Nanobody design against Lactobacillus acylphosphatase

This site on Lactobacillus acylphosphatase poses a problem of fitting side chains around a largely nonpolar, uneven surface. Its loops present leucine, valine, proline and phenylalanine among glycines and a few polar residues, and a helix adds a tryptophan. The binder is a 117-residue nanobody (VHH). All structures and effects on binding described here come from a prediction model, not from laboratory measurement.

Target sequence: METWKLVVSGLVQGVGFRWSVLNYAQSLGINGTVKNNADSTVTIILQADKQTVNSFIQNLPKHISPFAKIENIQAEELPGVEKMHDFHVLY

Starting nanobody: QLQLVESGGGLVQAGGSLRLSCTASGSIDVFGWFRQGPGKEREFVAVISVSGGTAYYVDSVKGRFTISRDNAKNTLYLQMNSLKSEDTAVYYCAALIDSGSYPYTYWGKGTRVTVSS

Predicted starting complex, target first:
């Protein structure tokens, strides 16, 4: 089981984006976290294989708040992350 | 259950102006306007931040439309100037509130704007 870090830029804070991500990830049974960053981006941690992560990225705009606008997503694999058992919002 | 009531739509000649209003029955975190033109999908028009100071617009309306809110009245406005025929649509007020678990998007019934040549 791989762990992937996604850093999302755009109109993604204060518009229901984190809760949309939570709802979507839970509907797919994907474990991880979502957190607002100080630089106005949002970090999503997903524990899934690369194919599942790519599908998540491609479909995310269809499953987020209509108030949110994704401009860019940067993805990287994180080594050595312990297995998570749910998806939740970090503060 | 939050209710949103739009008003201010109508028929206007190209180049003219209209002001849309949307009144909410309760507290709102994010307000926005969306529109659906004939045979098209609903599209984003404008949104205003929780603080009421920052607004975002779709490129096609920048400089012509102004979104604003009156927090004391729970009312959202859209001032539409220099209207064009492509602005013809049903305009929907939309709101997002944080209900403690999952924020929900609430939609008004819409108000029709028709821009004639």
């Amino acid at each position: 089981m791989e762990t992937w870090k996604l850093v999302v830029s755009g109109l993604v804070q204060g518009v229901g984006f984190r809760w949309s991500v939570l709802n979507y990830a839970q509907s797919l049974g994907i474990n991880g976290t979502v957190k607002n960053n100080a630089d106005s981006t949002v970090t999503i941690i997903l524990q899934a294989d690369k194919q599942t992560v790519n599908s998540f990225i491609q479909n995310l705009p269809k499953h987020i708040s209509p108030f949110a606008k994704i401009e860019n997503i940067q993805a990287e694999e994180l080594p050595g992350v312990e297995k998570m058992h749910d998806f939740h919002v970090l503060y | 259950q939050l209710q949103l009531v739009e008003s201010g739509g109508g028929l206007v000649q190209a180049g003219g102006s209209l002001r849309l209003s949307c009144t909410a029955s309760g507290s709102i975190d994010v307000f926005g306007w969306f529109r659906q033109g004939p045979g098209k999908e609903r599209e984003f028009v404008a949104v205003i931040s929780v603080s009421g100071g920052t607004a975002y617009y779709v490129d096609s309306v920048k400089g012509r439309f102004t979104i604003s809110r009156d927090n004391a009245k729970n009312t959202l406005y859209l001032q539409m100037n220099s209207l064009k025929s492509e602005d013809t649509a049903v305009y929907y007020c939309a709101a997002l509130i944080d209900s403690g678990s999952y924020p929900y998007t609430y939609w008004g019934k819409g108000t029709r704007v028709t821009v004639s040549s």

Numbering is sequential along each chain and follows no antibody scheme. Mutations are always in the binder, and each design is compared with its parent, the best design up to that point.

1. S101->H/Y102->G leaves predicted affinity about the same, and the starting design remains the parent. The binder's Y102 rests against target W19, whereas glycine only grazes it, and H101 loses the serine's faint contact with that ring. The tyrosine therefore seems to contribute little on balance.

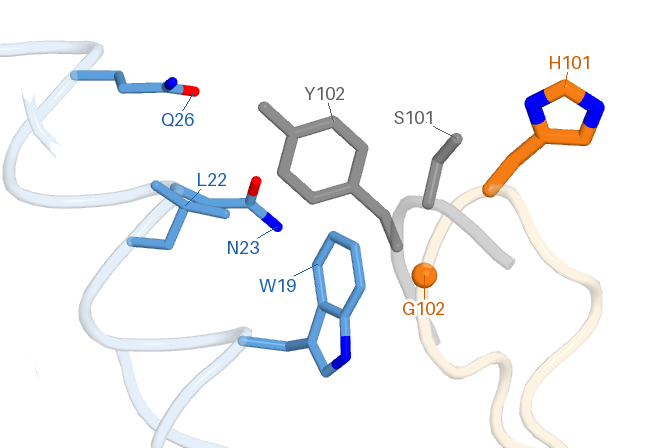
S101->H/Y102->G near target W19, L22, N23 and Q26, with old side chains in gray, new ones in orange and target residues in blue. Here and below, any dashes link polar atoms that lie close in one sampled model; a bond that most other predictions lack is treated as absent in the text.

2. Y102->P scores level with the parent and is not kept. Proline lies against target W19 as tyrosine does, so a compact aliphatic ring can apparently replace the aromatic one.

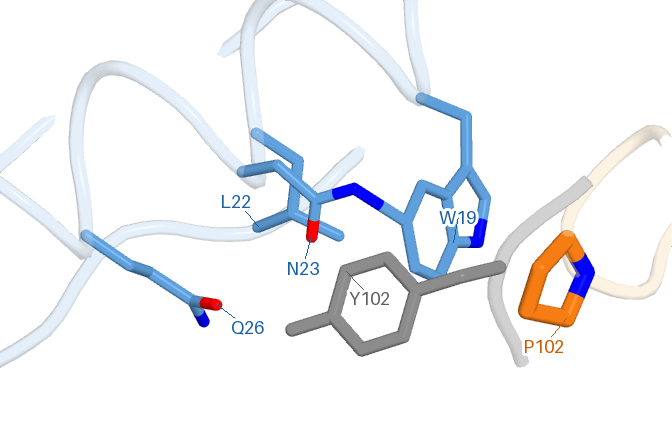
Y102->P beside target W19, L22, N23 and Q26.

3. With Y56->F/Y102->N, predicted affinity is essentially unchanged, and the parent stays. F56 keeps the contact with target L11 without a hydroxyl, while N102 only brushes target W19. The binder's F44 also loses contact with target K69, at no evident net cost.

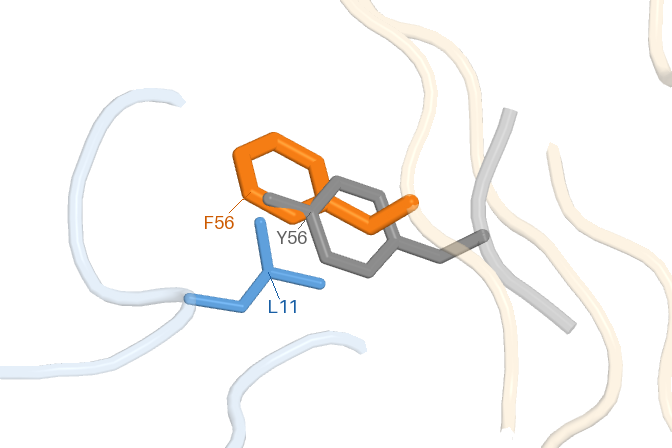
Y56->F beside target L11.

4. V30->T makes no clear difference by the score and is set aside. Threonine retains the valine's contact with target F67 and adds a hydrogen bond to the backbone of target G14. That bond may just repay the cost of taking a hydroxyl out of water.

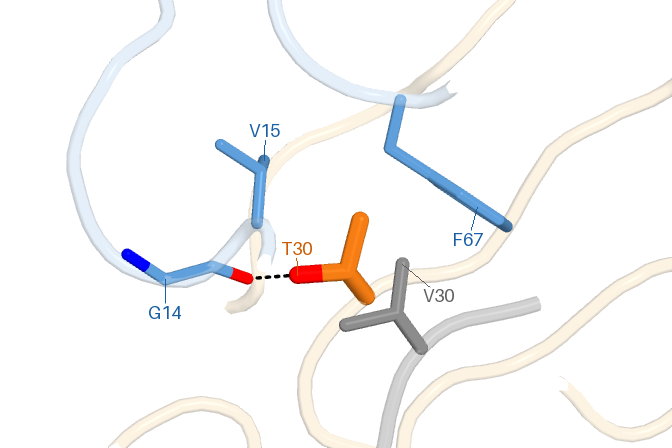
V30->T with target G14, V15 and F67.

5. I28->A/Y102->P has higher predicted affinity and becomes the parent. P102 maintains the contact with target W19, and neither residue at position 28 touches the target consistently. Elsewhere, the binder's D98 gains hydrogen bonds to the backbone of target V15 and G16. Since proline alone is neutral in design 2, A28 appears to matter, alone or together with proline, perhaps by letting the binder's loops settle differently.

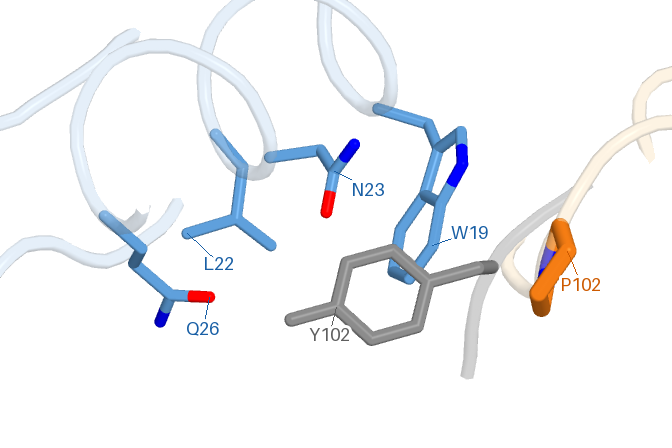
Y102->P with target W19, L22, N23 and Q26.

6. After T105->D, predicted affinity holds steady, and the parent is retained. Threonine sits against target F67, while aspartate scarcely reaches it. A carboxylate is a poor partner for a phenyl face, so this tolerance suggests that the contact is peripheral.

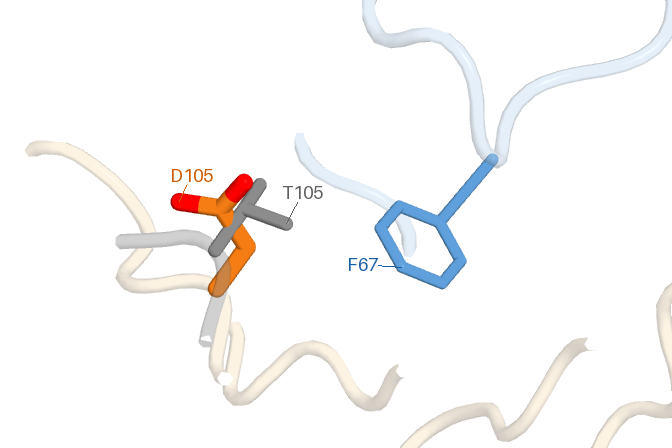
T105->D beside target F67.

7. Y56->K is inferior by the score and is dropped. In this parent, tyrosine contacts target L11, K69 and E71 and hydrogen-bonds to E71. Lysine keeps the L11 contact and forms a salt bridge with E71, but no longer lies against K69. An exposed ion pair probably cannot make up for the broad ring surface, and the nearby charge of K69 may oppose it.

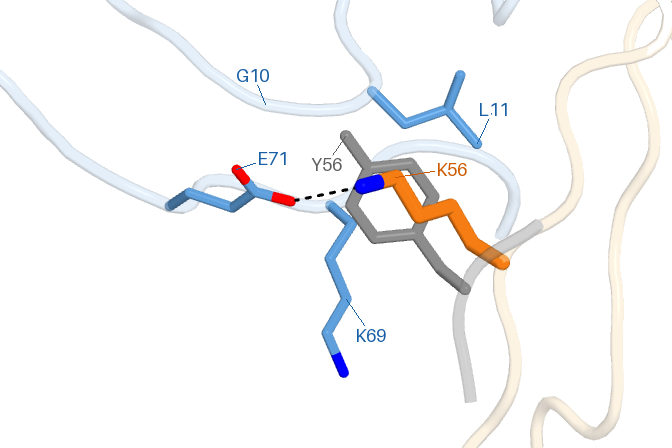
Y56->K among target G10, L11, K69 and E71.

8. For S49->I, predicted affinity is higher, and the mutation is carried forward. Serine lightly touches target L11, and isoleucine extends that light contact to target V15. The binder's F44 gains contact with target L11 and its W107 with target P66, while its D98 loses contact with target G14 and the hydrogen bonds seen in design 5. Better nonpolar packing across the interface seems to outweigh those bonds.

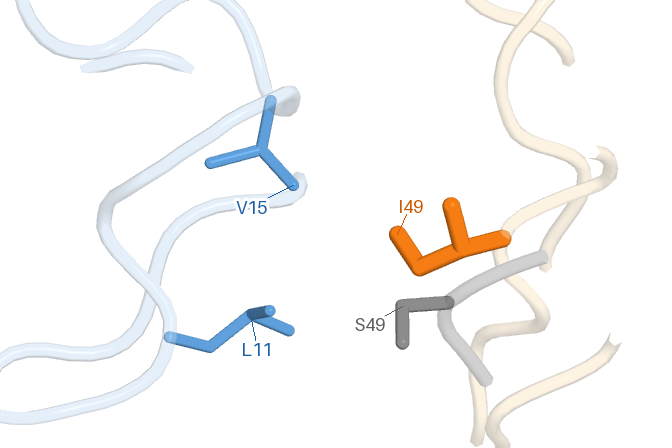
S49->I beside target L11 and V15.

9. I49->F/S101->G is superior by the score and takes over as parent. Where isoleucine only skims the target, F49 fits against L11, G14 and V15. Position 101 stays in marginal contact with target W19, and the binder's P103 gains contact with target G16. A ring that fills the space beside the target loop is a plausible explanation, but glycine may also help position P103, and neither mutation is tested alone.

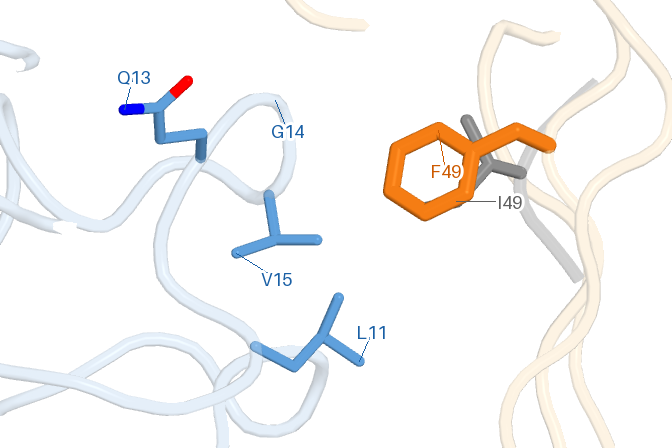
I49->F with target L11, Q13, G14 and V15.

10. V30->T, made on the current parent, gives far lower predicted affinity and is rejected. Threonine still contacts target F67, but the hydrogen bond to target G14 seen in design 4 is absent. A buried hydroxyl without a partner could explain why a previously neutral mutation is now costly.

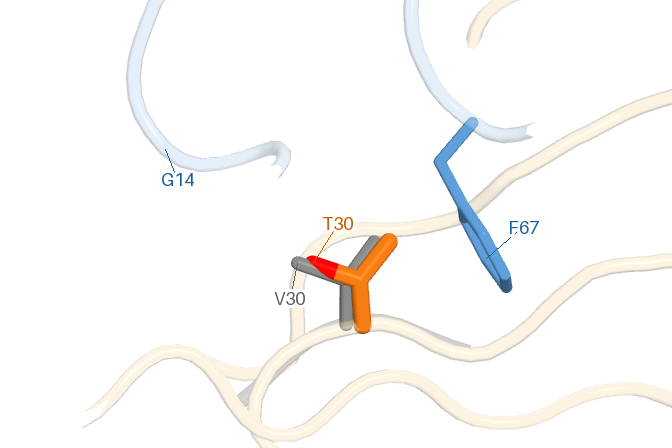
V30->T beside target G14 and F67.

11. Predicted affinity is lower with A28->V/G101->Y, and neither mutation is kept. Y101 makes fuller contact with target W19 than glycine does, while position 28 still has no lasting target contact. The contacts do not explain the decline, though either larger side chain might disturb a loop's shape.

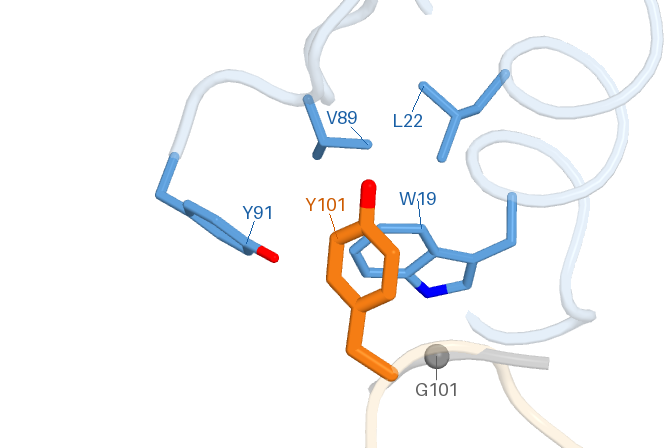
G101->Y with target W19, L22, V89 and Y91.

12. F31->Y/T105->V is on a par with the parent by the score and is not adopted. Position 31 remains at the fringe of target F67, and V105 meets that ring more closely than threonine does in this parent. As in design 6, the extent of contact from position 105 appears to matter little.

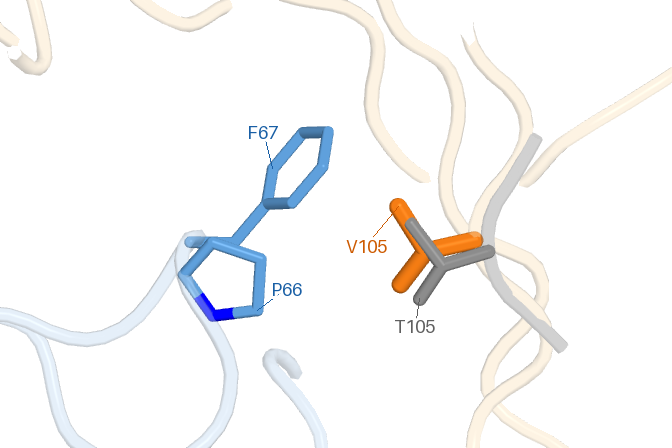
T105->V beside target P66 and F67.

13. L96->V is far inferior by the score, so leucine stays. L96 spans target V15 and F67, whereas valine, a carbon shorter, reaches only F67. This single mutation suggests that bridging the two target loops is important, although valine's branching next to the backbone could also contribute.

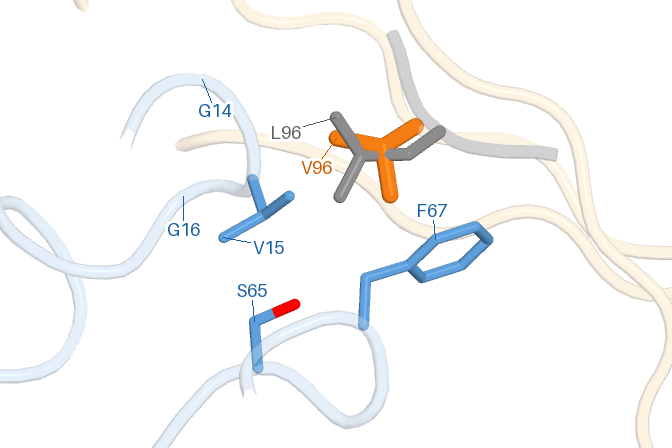
L96->V among target G14, V15, G16, S65 and F67.

14. With V30->W/G101->W, predicted affinity is much lower, and the pair is discarded. W30 keeps target F67, adds L11 and V15, and hydrogen-bonds to the G14 backbone, while W101 lies against target R18, W19 and V89. However, the binder's F49 loses target L11. The bulky rings may gain their contacts by upsetting the existing fit, and the loss cannot be assigned to either alone.

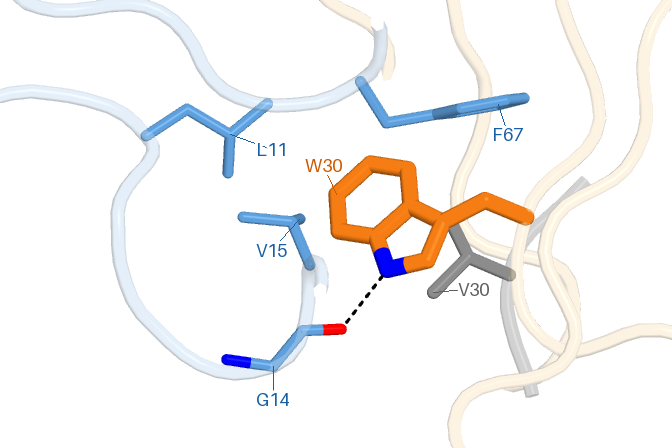
V30->W with target L11, G14, V15 and F67.

15. Y56->M/A95->V is inferior to the parent by the score and goes no further. Methionine still contacts target L11, and position 95 still only grazes target F67, so the contacts offer no explanation. Either a flexible chain in place of a rigid ring or added bulk next to the binder's L96 could be responsible.

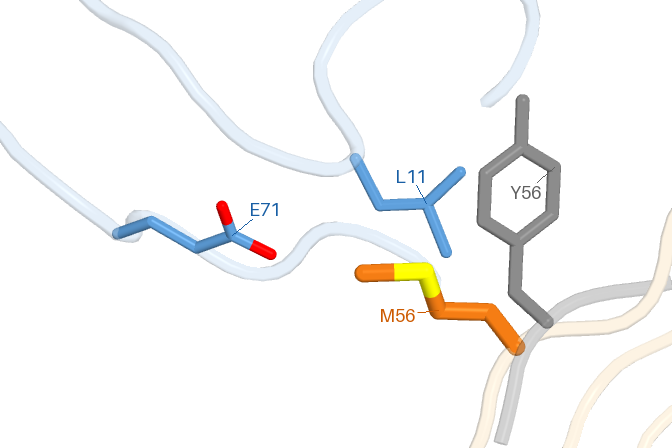
Y56->M beside target L11 and E71.

16. F31->H/L96->V yields far lower predicted affinity, and the parent stands. H31 has the same slight contact with target F67 as phenylalanine, while V96 again fails to reach target V15. Design 13 shows that L96->V suffices for a large drop, leaving the effect of histidine unknown.

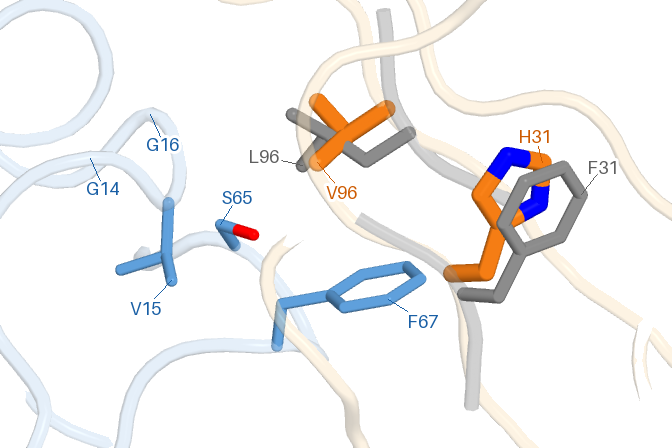
F31->H/L96->V with target G14, V15, G16, S65 and F67.

17. V47->W is greatly inferior by the score and is not retained. Tryptophan keeps the contact with target F67 and reaches target L11, but the binder's F44 loses L11, and its F49 loses both L11 and target G14. The indole probably crowds out neighbors that already fit this surface.

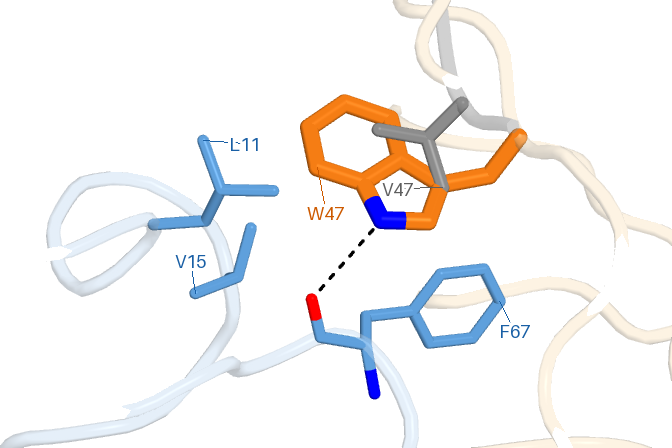
V47->W with target L11, V15 and F67.

The best design overall is design 9, which carries I28->A/S49->F/S101->G/Y102->P relative to the start. Its predicted affinity is far higher than that of the starting nanobody, and its interface is modelled with moderate confidence.

Final nanobody: QLQLVESGGGLVQAGGSLRLSCTASGSADVFGWFRQGPGKEREFVAVIFVSGGTAYYVDSVKGRFTISRDNAKNTLYLQMNSLKSEDTAVYYCAALIDSGGPPYTYWGKGTRVTVSS

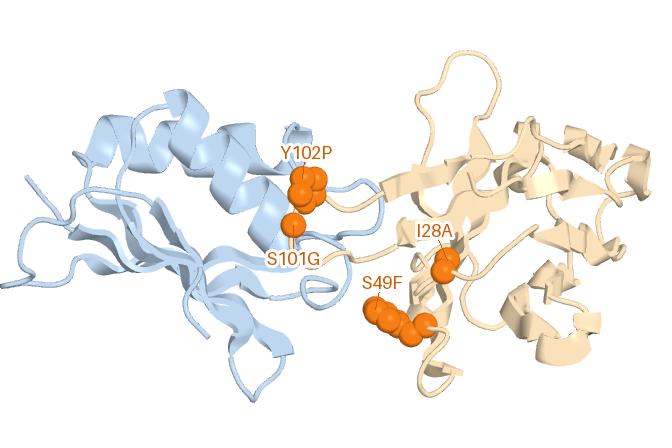
The final complex, with the target in pale blue, the binder in pale orange and the side chains that differ from the start as orange spheres.

The predictions favor a closely fitted nonpolar surface around target F67, formed by the binder's V30, F34, V47, A94 and L96, with its F34 and W107 against target P66. Leucine is preferred to valine at position 96, apparently because it also reaches target V15. Around target L11, the favored binder residues are the aromatic F44, F49 and Y56, with F49 also covering target G14 and V15. At target W19, the binder's compact P102 and P103 suffice. Small residues at binder positions 28 and 101 accompany the gains, though neither is tested alone, and position 105 appears tolerant.

The predictions disfavor shortening L96, placing tryptophan at 47, replacing Y56 with lysine, and putting a hydroxyl at 30 where it finds no partner on the target. Tryptophans at 30 and 101 together also fare poorly. An added hydrogen bond, salt bridge or large ring does not by itself raise predicted affinity here, and is best avoided when it displaces the packing against target L11 and V15.